Q: What surface does this nanobody cover on its target, A-type ATP synthase subunit C (atpC) from Archaeoglobus fulgidus?

The target sequence is: MITMIYKGNRAAWAYIVARTKVMKSRLLKPEDFRKLLNMEFDEIVRYIGETEYKKEIDELGYKFTGPRLLDHALYANLARTYRKLIEVSFGASKFLIMKYLEKWDVWNIINIIRGKMANVQPEVVDDILVPAGERDMDFWKTLLVKDIEEIVKSFEGTPYYEPLSKIGSEDMSKIEDGLYKVYYRELLKLNPSDFAMKLFLDFIKMEIDIRNVKTLLRLKAEDATPDEIMECTIPGGYELTEEELRKLAAMPIDEMIKALEGYWFWNDVQIEGKEVAAVEIEFDKVWIKTISKRASNYPLSILPVLQYIVLKKVEVDNLRVLGWGKYYGLPSEEIERQMVIL

The starting nanobody is: QVQLQESGGGLVQAGGSLRLSCTTSGRTLSAYAFSWFRQAPGEEREFVGAISSSGGRTNYADSVKGRFTISRDNAKNTFYLQMNSLKTEDTAVYYCAAKESDNWFVRYTEHMLWGQGTQVTVSS

Modelled complex:
Amino acid sequence: MITMIYKGNRAAWAYIVARTKVMKSRLLKPEDFRKLLNMEFDEIVRYIGETEYKKEIDELGYKFTGPRLLDHALYANLARTYRKLIEVSFGASKFLIMKYLEKWDVWNIINIIRGKMANVQPEVVDDILVPAGERDMDFWKTLLVKDIEEIVKSFEGTPYYEPLSKIGSEDMSKIEDGLYKVYYRELLKLNPSDFAMKLFLDFIKMEIDIRNVKTLLRLKAEDATPDEIMECTIPGGYELTEEELRKLAAMPIDEMIKALEGYWFWNDVQIEGKEVAAVEIEFDKVWIKTISKRASNYPLSILPVLQYIVLKKVEVDNLRVLGWGKYYGLPSEEIERQMVIL
Amino acid sequence: QVQLQESGGGLVQAGGSLRLSCTTSGRTLSAYAFSWFRQAPGEEREFVGAISSSGGRTNYADSVKGRFTISRDNAKNTFYLQMNSLKTEDTAVYYCAAKESDNWFVRYTEHMLWGQGTQVTVSS
């Protein structure tokens, strides 16, 4: 017996997985994206207005038009979808879903601060906020009207205060890295005492590896020093441990790329002749294939739920790239290069 | 830290040409996509064009296709916007921007690095 299947309430896992499977069936398929790539911007908005984004397009269409309508509808739908997952979950599943989705607090913090630094109007930043956790939209909207010092004070007593307190004394890129380091560090403190927690933690560690290999490749292409690279990586990877990252960061880029072939994420990845952006998309494809395979191997666990959370985000990202690319008048081929379609 | 600085703006007659430069300071941005945006008074910033990290691919907004050319000179850490056949509608503050490569032509608010802008005025 798999110890009452992952130490969560078995009814909770069966229920949340069944609900997630229904939600996953509503995701856009590759053929939908092939149609969308042949559309102009206004056609794209109409098309997604007849999908599961209908509610948001209908509700926001009276107030917003063009790319603002698209951004707001996509991120509002993402938030509603994630809050639905929390709503229909309980016990261990709810705890893990909420802990994972706290990543969106980091997203909101970063975009609010970026907007302040770039003198962006608060209502424009509002378009892309994702209130996916315990902090609701009213909390985030309150931060939109605060200055940076007041925003930092709003996180006193949380682990996020430490990186936020360094605004003004460190690069914003280091602040952003610090926020994600806090997020992952707090997740990695969870006790791997049962199989359900081990599946969750392994997923987190593999996600960290994907993040770190992208960071490594980008910074090596920029001739960053090993110490600079290590400052930007997230501790606690699955195979890319701190020791492994330091070895790779010290290699010439050609030698490093060859060494990367020995890691779990090197499955059909083609680097030769590709820009860093294209290589990063290949790692995103590998991640999706990997989480899908693992979810298939452990179908009554948190993994199908985490798979859906990731796939929904990828769909929103693809629709944003598509919509803005078409709005900018870019060729469909260039837009497709920036999308993650399997 | 890494900064971007535009130069080369000014006053030019319709039909004329200008070349804008954007110089990076600090670390080379060879892994970043590079974009030009412009902002006319009272309007949001709009995309003008982008060049891939390798320099092998360029993309342009429909309003400037065939008239504007983006290039990069990695030896000088400089990016260029060659503007030909200028129209009065091209009058704007022109900004260079750099972005990590995962979504290089999304809304301007998501670019990490910006220059201060350079004014281009096209007179009739």

A: It covers a mostly helical surface that mixes charged residues, such as Arg218, Glu222, Glu275 and Arg320, with nonpolar stretches around Val120 and from Val321 to Leu330. Numbering is sequential along each chain and follows no antibody scheme. The structures, and every verdict on whether binding rises, falls or holds, are computed rather than measured.

Q: Call the best design so far the reference, and build each step on it. What does R107A, in CDR3, do to complex formation?

A: It is predicted to leave complex formation about the same, so the start remains the reference. Binder Arg107 forms salt bridges with target Asp71 and Asp127, but also sits near the positive Arg68. Alanine keeps only the packing against target Trp324. The lost attraction and the relieved repulsion may roughly cancel.

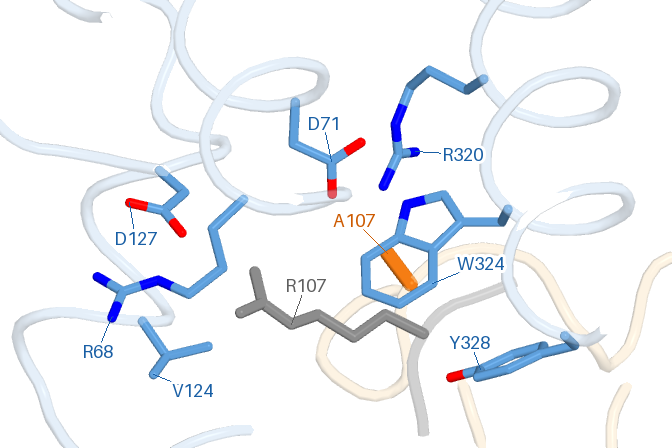
R107A is shown with the old side chain gray, the new one orange and target residues, including Arg68, Asp71, Asp127 and Trp324, blue. Each close-up shows one of several predicted models, with close polar atoms joined by dashes; the discussion ignores those that don't recur across predictions.

Q: With R107S instead, would the binder hold the target more firmly?

A: Yes, more firmly in the prediction, and this becomes the reference. Serine also sheds the charge and stays against target Trp324, but it adds a hydrogen bond to target Arg320. The comparison with alanine suggests that the hydroxyl matters, although neighbouring contacts shift too.

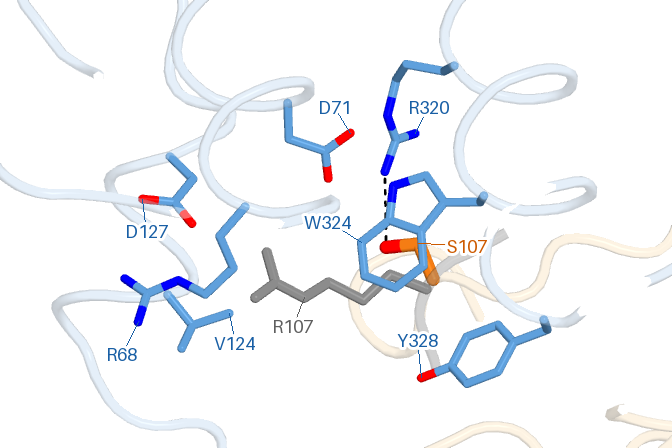
R107S is shown among target residues including Asp71, Arg320 and Trp324.

Q: Is M112Y, further along CDR3, a favourable substitution?

A: It is predicted to be neutral and is not kept. Methionine and tyrosine both merely graze target Arg114, so the ring finds no new surface to cover.

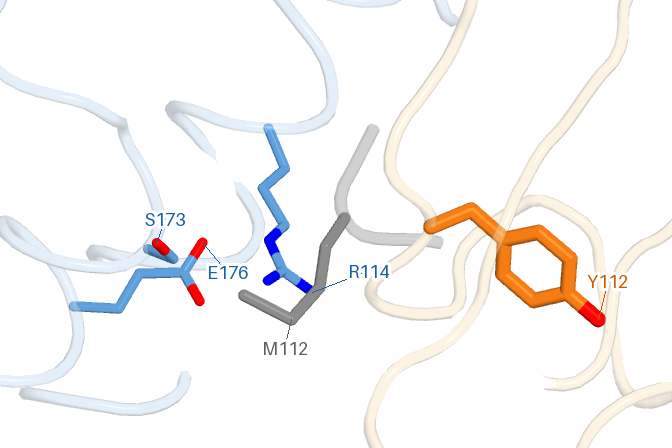
M112Y is shown with target Arg114, Ser173 and Glu176.

Q: Does M112G undermine what the reference does well?

A: No, it builds on it, improving predicted binding, and is carried forward. The contacts do not explain why, since glycine is just as marginal to target Arg114. It may let the loop adopt a backbone shape that is harder for methionine or tyrosine.

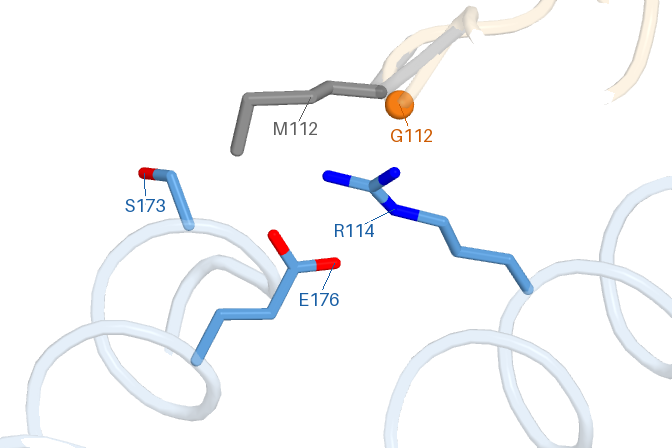
M112G is shown beside target Arg114, Ser173 and Glu176.

Q: How should N59R, in CDR2, affect complex formation?

A: Complex formation is predicted to be strongly disfavoured, and the reference stands. Binder Asn59 rests against target Leu330. With arginine, the binder cannot be placed reliably, so there are no trustworthy new contacts to read. A long, charged side chain may fit poorly beside that leucine.

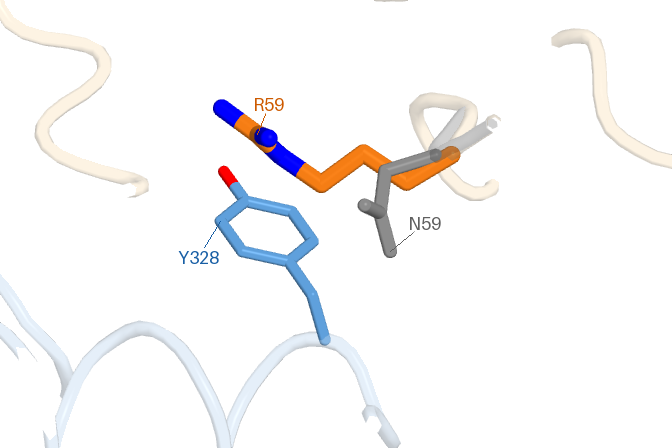
N59R is shown near target Tyr328, with the old binder laid onto the new pose.

Q: Would R27I, in CDR1, give a firmer hold?

A: No, the computed hold is far weaker, so Arg27 stays. Its salt bridge to target Glu222 disappears, and isoleucine finds no lasting partner. Binder Tyr32 also leaves Glu222, and binder Ser30 loses its hydrogen bond to the backbone of target Ala221. The charge pair plausibly anchors this part of CDR1.

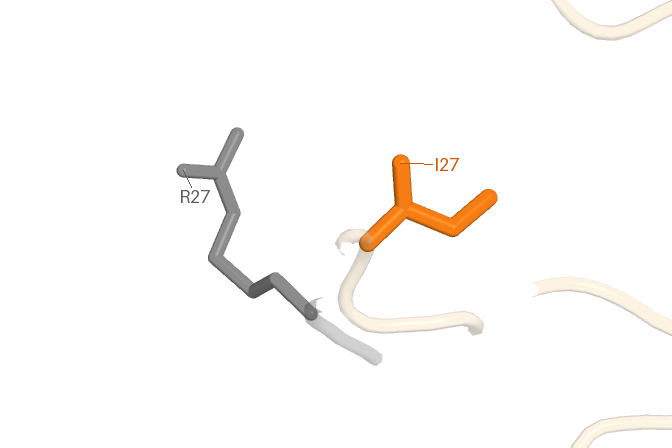
R27I is shown with the old binder laid onto the new pose and no target residue near enough to draw.

Q: Is D102F, in CDR3, favourable for binding?

A: It is modelled as neither favourable nor harmful, and Asp102 stays. The aspartate lies near the like charge of target Glu275, touches Ala277 and bonds through its backbone to Gln338. Phenylalanine instead packs against target Leu217, Arg218, Ala221, Val276 and Ala277. However, the backbone bond goes, as does binder Ser30's bond to Ala221, and such losses may offset the broader packing.

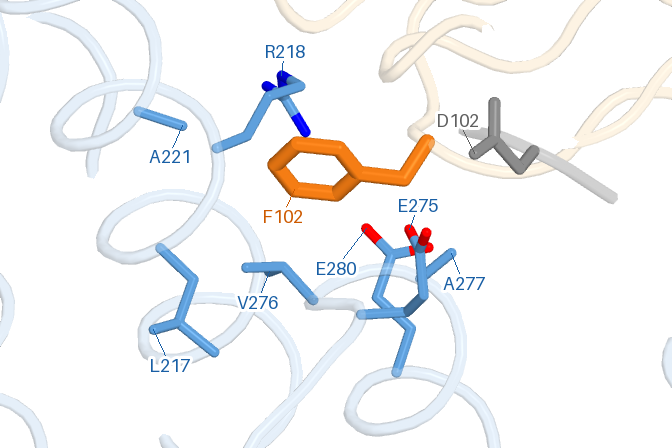
D102F is shown with target residues including Leu217, Arg218, Ala221, Glu275, Val276 and Ala277.

Q: Does N59H undercut the reference?

A: No, it is predicted to improve on it slightly and becomes the new reference. Histidine keeps the contact with target Leu330 and adds a hydrogen bond to the backbone of Tyr328. Binder Trp104 and Phe105 gain packing on the same patch. A compact polar ring seems to suit this site in a way arginine does not.

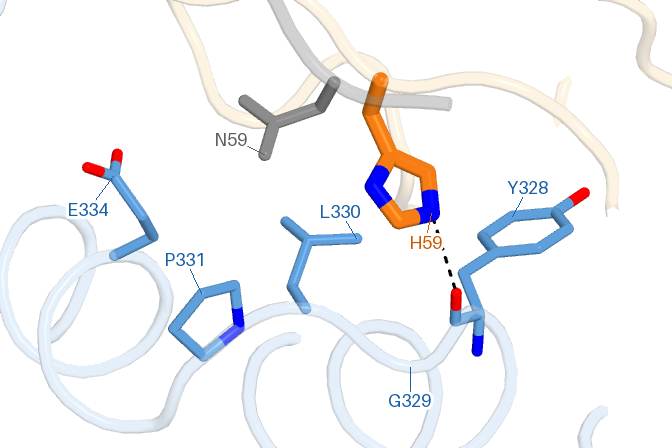
N59H is shown beside target Tyr328, Gly329 and Leu330.

Q: What is the forecast for complex formation with T109Y, in CDR3?

A: It is predicted to be disfavoured, so the substitution is dropped. Threonine touches target Val124, whereas tyrosine spreads over Val120, Val124, Val125 and Ile128 and bonds to the Val124 backbone. Yet binder Val106 loses target Arg320 and Val321, and binder Arg45 loses its bond to target Ala118. The ring may win local contacts by displacing other parts of the interface.

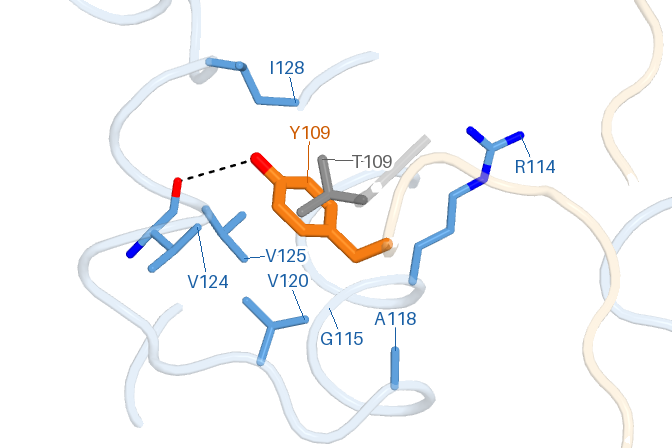
T109Y is shown among target residues including Val120, Val124, Val125 and Ile128.

Q: Would the binder grip more firmly with T109A?

A: Yes, a firmer grip is expected, and the reference takes it on. Alanine packs against target Val125, while binder Tyr108 picks up target Val124 and binder Glu110 reaches target Trp107. Taken with the tyrosine result, this suggests that a small side chain lets its neighbours settle against the target.

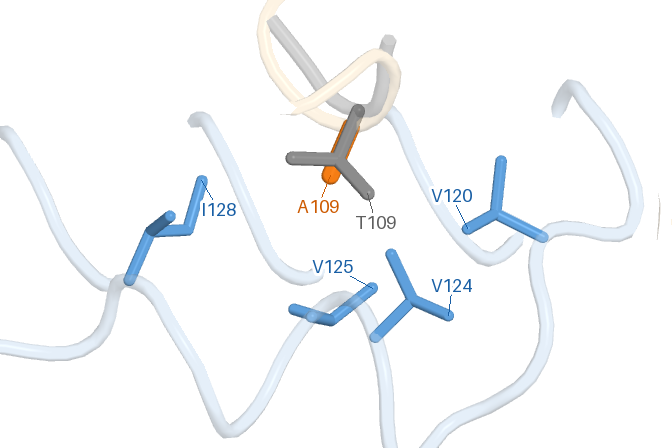
T109A is shown with target Val120, Val124, Val125 and Ile128.

Q: Is A31T+N103M+H111W, spanning CDR1 and CDR3, a favourable combination?

A: No, it is predicted to be unfavourable and is set aside. Binder Ala31 already touches target Arg218, Glu222 and Val276, and threonine adds hydrogen bonds to the first two. But Met103 only skims target Val321 and Gln338, where asparagine packs against Gln338, and Trp111 loses histidine's faint touch on target Arg114. Binder His59 also loses its bond to target Tyr328. No single substitution can be blamed.

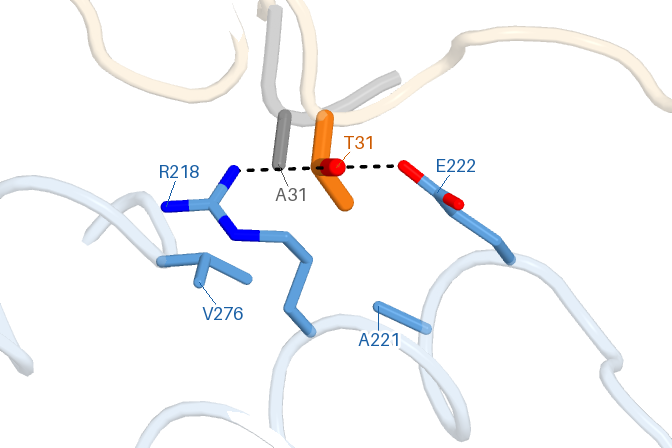
A31T is shown with target Arg218, Ala221, Glu222 and Val276.

Q: Does A31W+S54N+G112W, touching all three CDRs, undermine the reference?

A: Yes, severely in the prediction, and it is not kept. Trp31 extends to target Leu217, Ala277 and Glu280, Asn54 preserves serine's hydrogen bond to target Glu275, and Trp112 hardly meets target Arg114. Meanwhile binder Glu100 loses packing on target Arg218, and binder Glu110 its backbone bond to Arg114. Bulk at 31 or the loss of glycine at 112 could be responsible, but the effects are not separated.

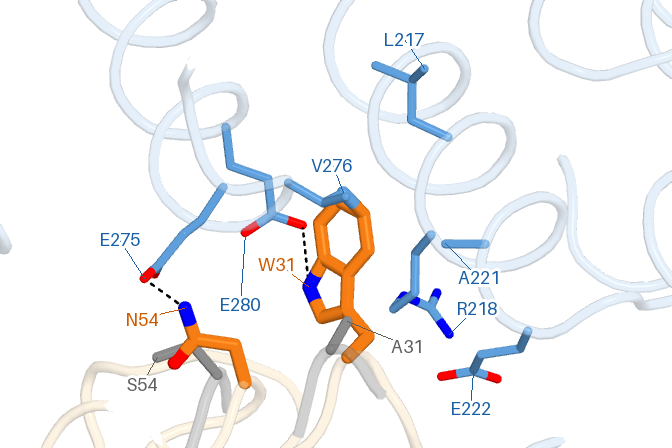
A31W+S54N is shown with target residues including Leu217, Arg218, Glu222, Glu275 and Glu280.

Q: How does complex formation fare with A31T+N103K+H111F?

A: It is predicted to be slightly favoured, and all three enter the reference. Thr31 again adds hydrogen bonds to target Arg218 and Glu222. Lys103 packs against target Val321 as well as Gln338, while Phe111, like histidine, just brushes target Arg114. Since the earlier combination shares Thr31, the difference between them lies at 103, 111 or both. Threonine's own contribution remains unknown.

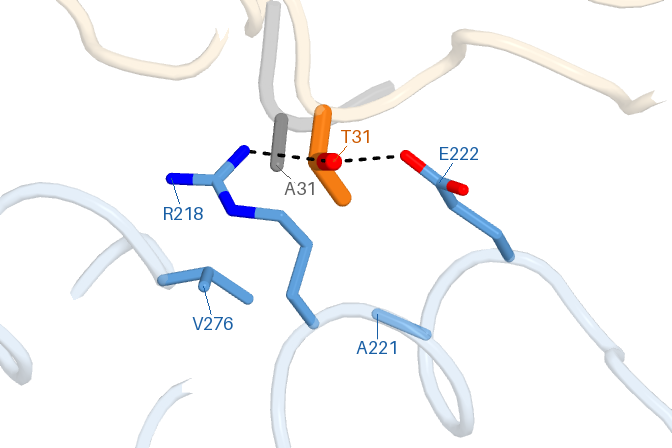
A31T is shown beside target Arg218, Ala221, Glu222 and Val276.

Q: Would R57Y, in CDR2, tighten the hold?

A: No, the modelled hold is about as firm as before, so Arg57 remains. Arginine forms a salt bridge with target Glu275 but lies near the positive Arg337. Tyrosine exchanges both for packing on target Leu330 and Pro331, still touching Glu334. It looks like an even trade.

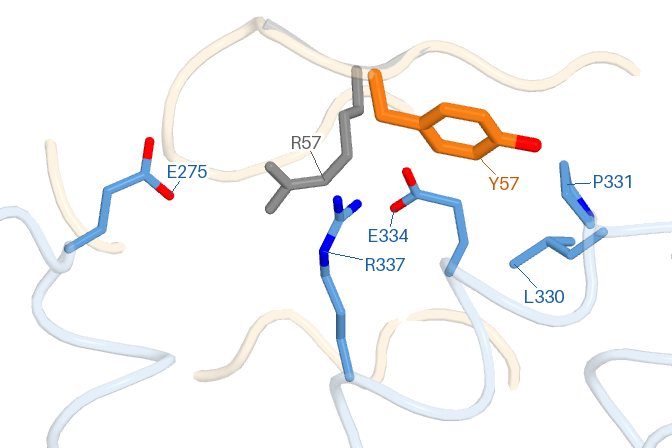
R57Y is shown with target Glu275, Leu330, Pro331, Glu334 and Arg337.

Q: Is S54R, also in CDR2, favourable?

A: It is computed to be neutral, and the reference is unchanged. Serine makes a hydrogen bond to target Glu275, whereas arginine only rests against it. No salt bridge replaces that bond, and the one between binder Glu100 and target Arg218 is lost. Nearby opposite charges do not necessarily pair.

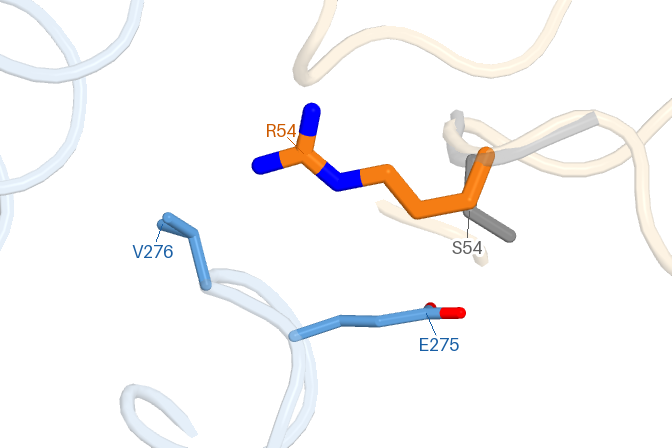
S54R is shown beside target Glu275 and Val276.

Q: Which design ranks best overall?

A: The one carrying A31T+N59H+N103K+R107S+T109A+H111F+M112G. It is predicted to bind far better than the start, with a confidently modelled interface.

Its sequence is: QVQLQESGGGLVQAGGSLRLSCTTSGRTLSTYAFSWFRQAPGEEREFVGAISSSGGRTHYADSVKGRFTISRDNAKNTFYLQMNSLKTEDTAVYYCAAKESDKWFVSYAEFGLWGQGTQVTVSS

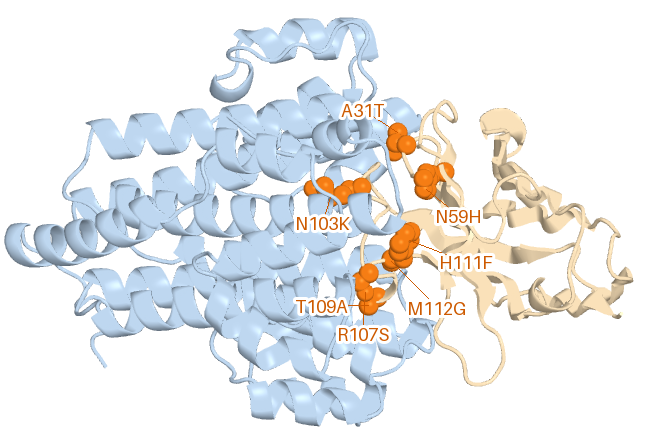
The whole final complex is shown with the target pale blue, the binder pale orange and side chains that differ from the start as orange spheres.

Q: What does this target want from a binder?

A: The predictions favour polar partners for its charged patch. Binder Arg27 pairs with target Glu222, Glu100 with target Arg218, and Ser54 and Arg57 with target Glu275, though 54 and 57 each tolerate an alternative. On the nonpolar patch around target Tyr328 and Leu330, binder Phe47, Trp104 and Phe105 supply aromatic packing, untested by substitution, and a compact hydrogen-bonding histidine suits 59.

In CDR3 they favour small residues: serine at 107, alanine at 109 and glycine at 112. Thr31, Lys103 and Phe111 are supported only as a set. They argue against trading Arg27's charge for a hydrophobic side chain, against arginine at 59 and against a large ring at 109, and they counsel caution with tryptophans at 31, 111 and 112, which appear only in combinations. Extra contacts at one position seem to count for little when others are lost to make room.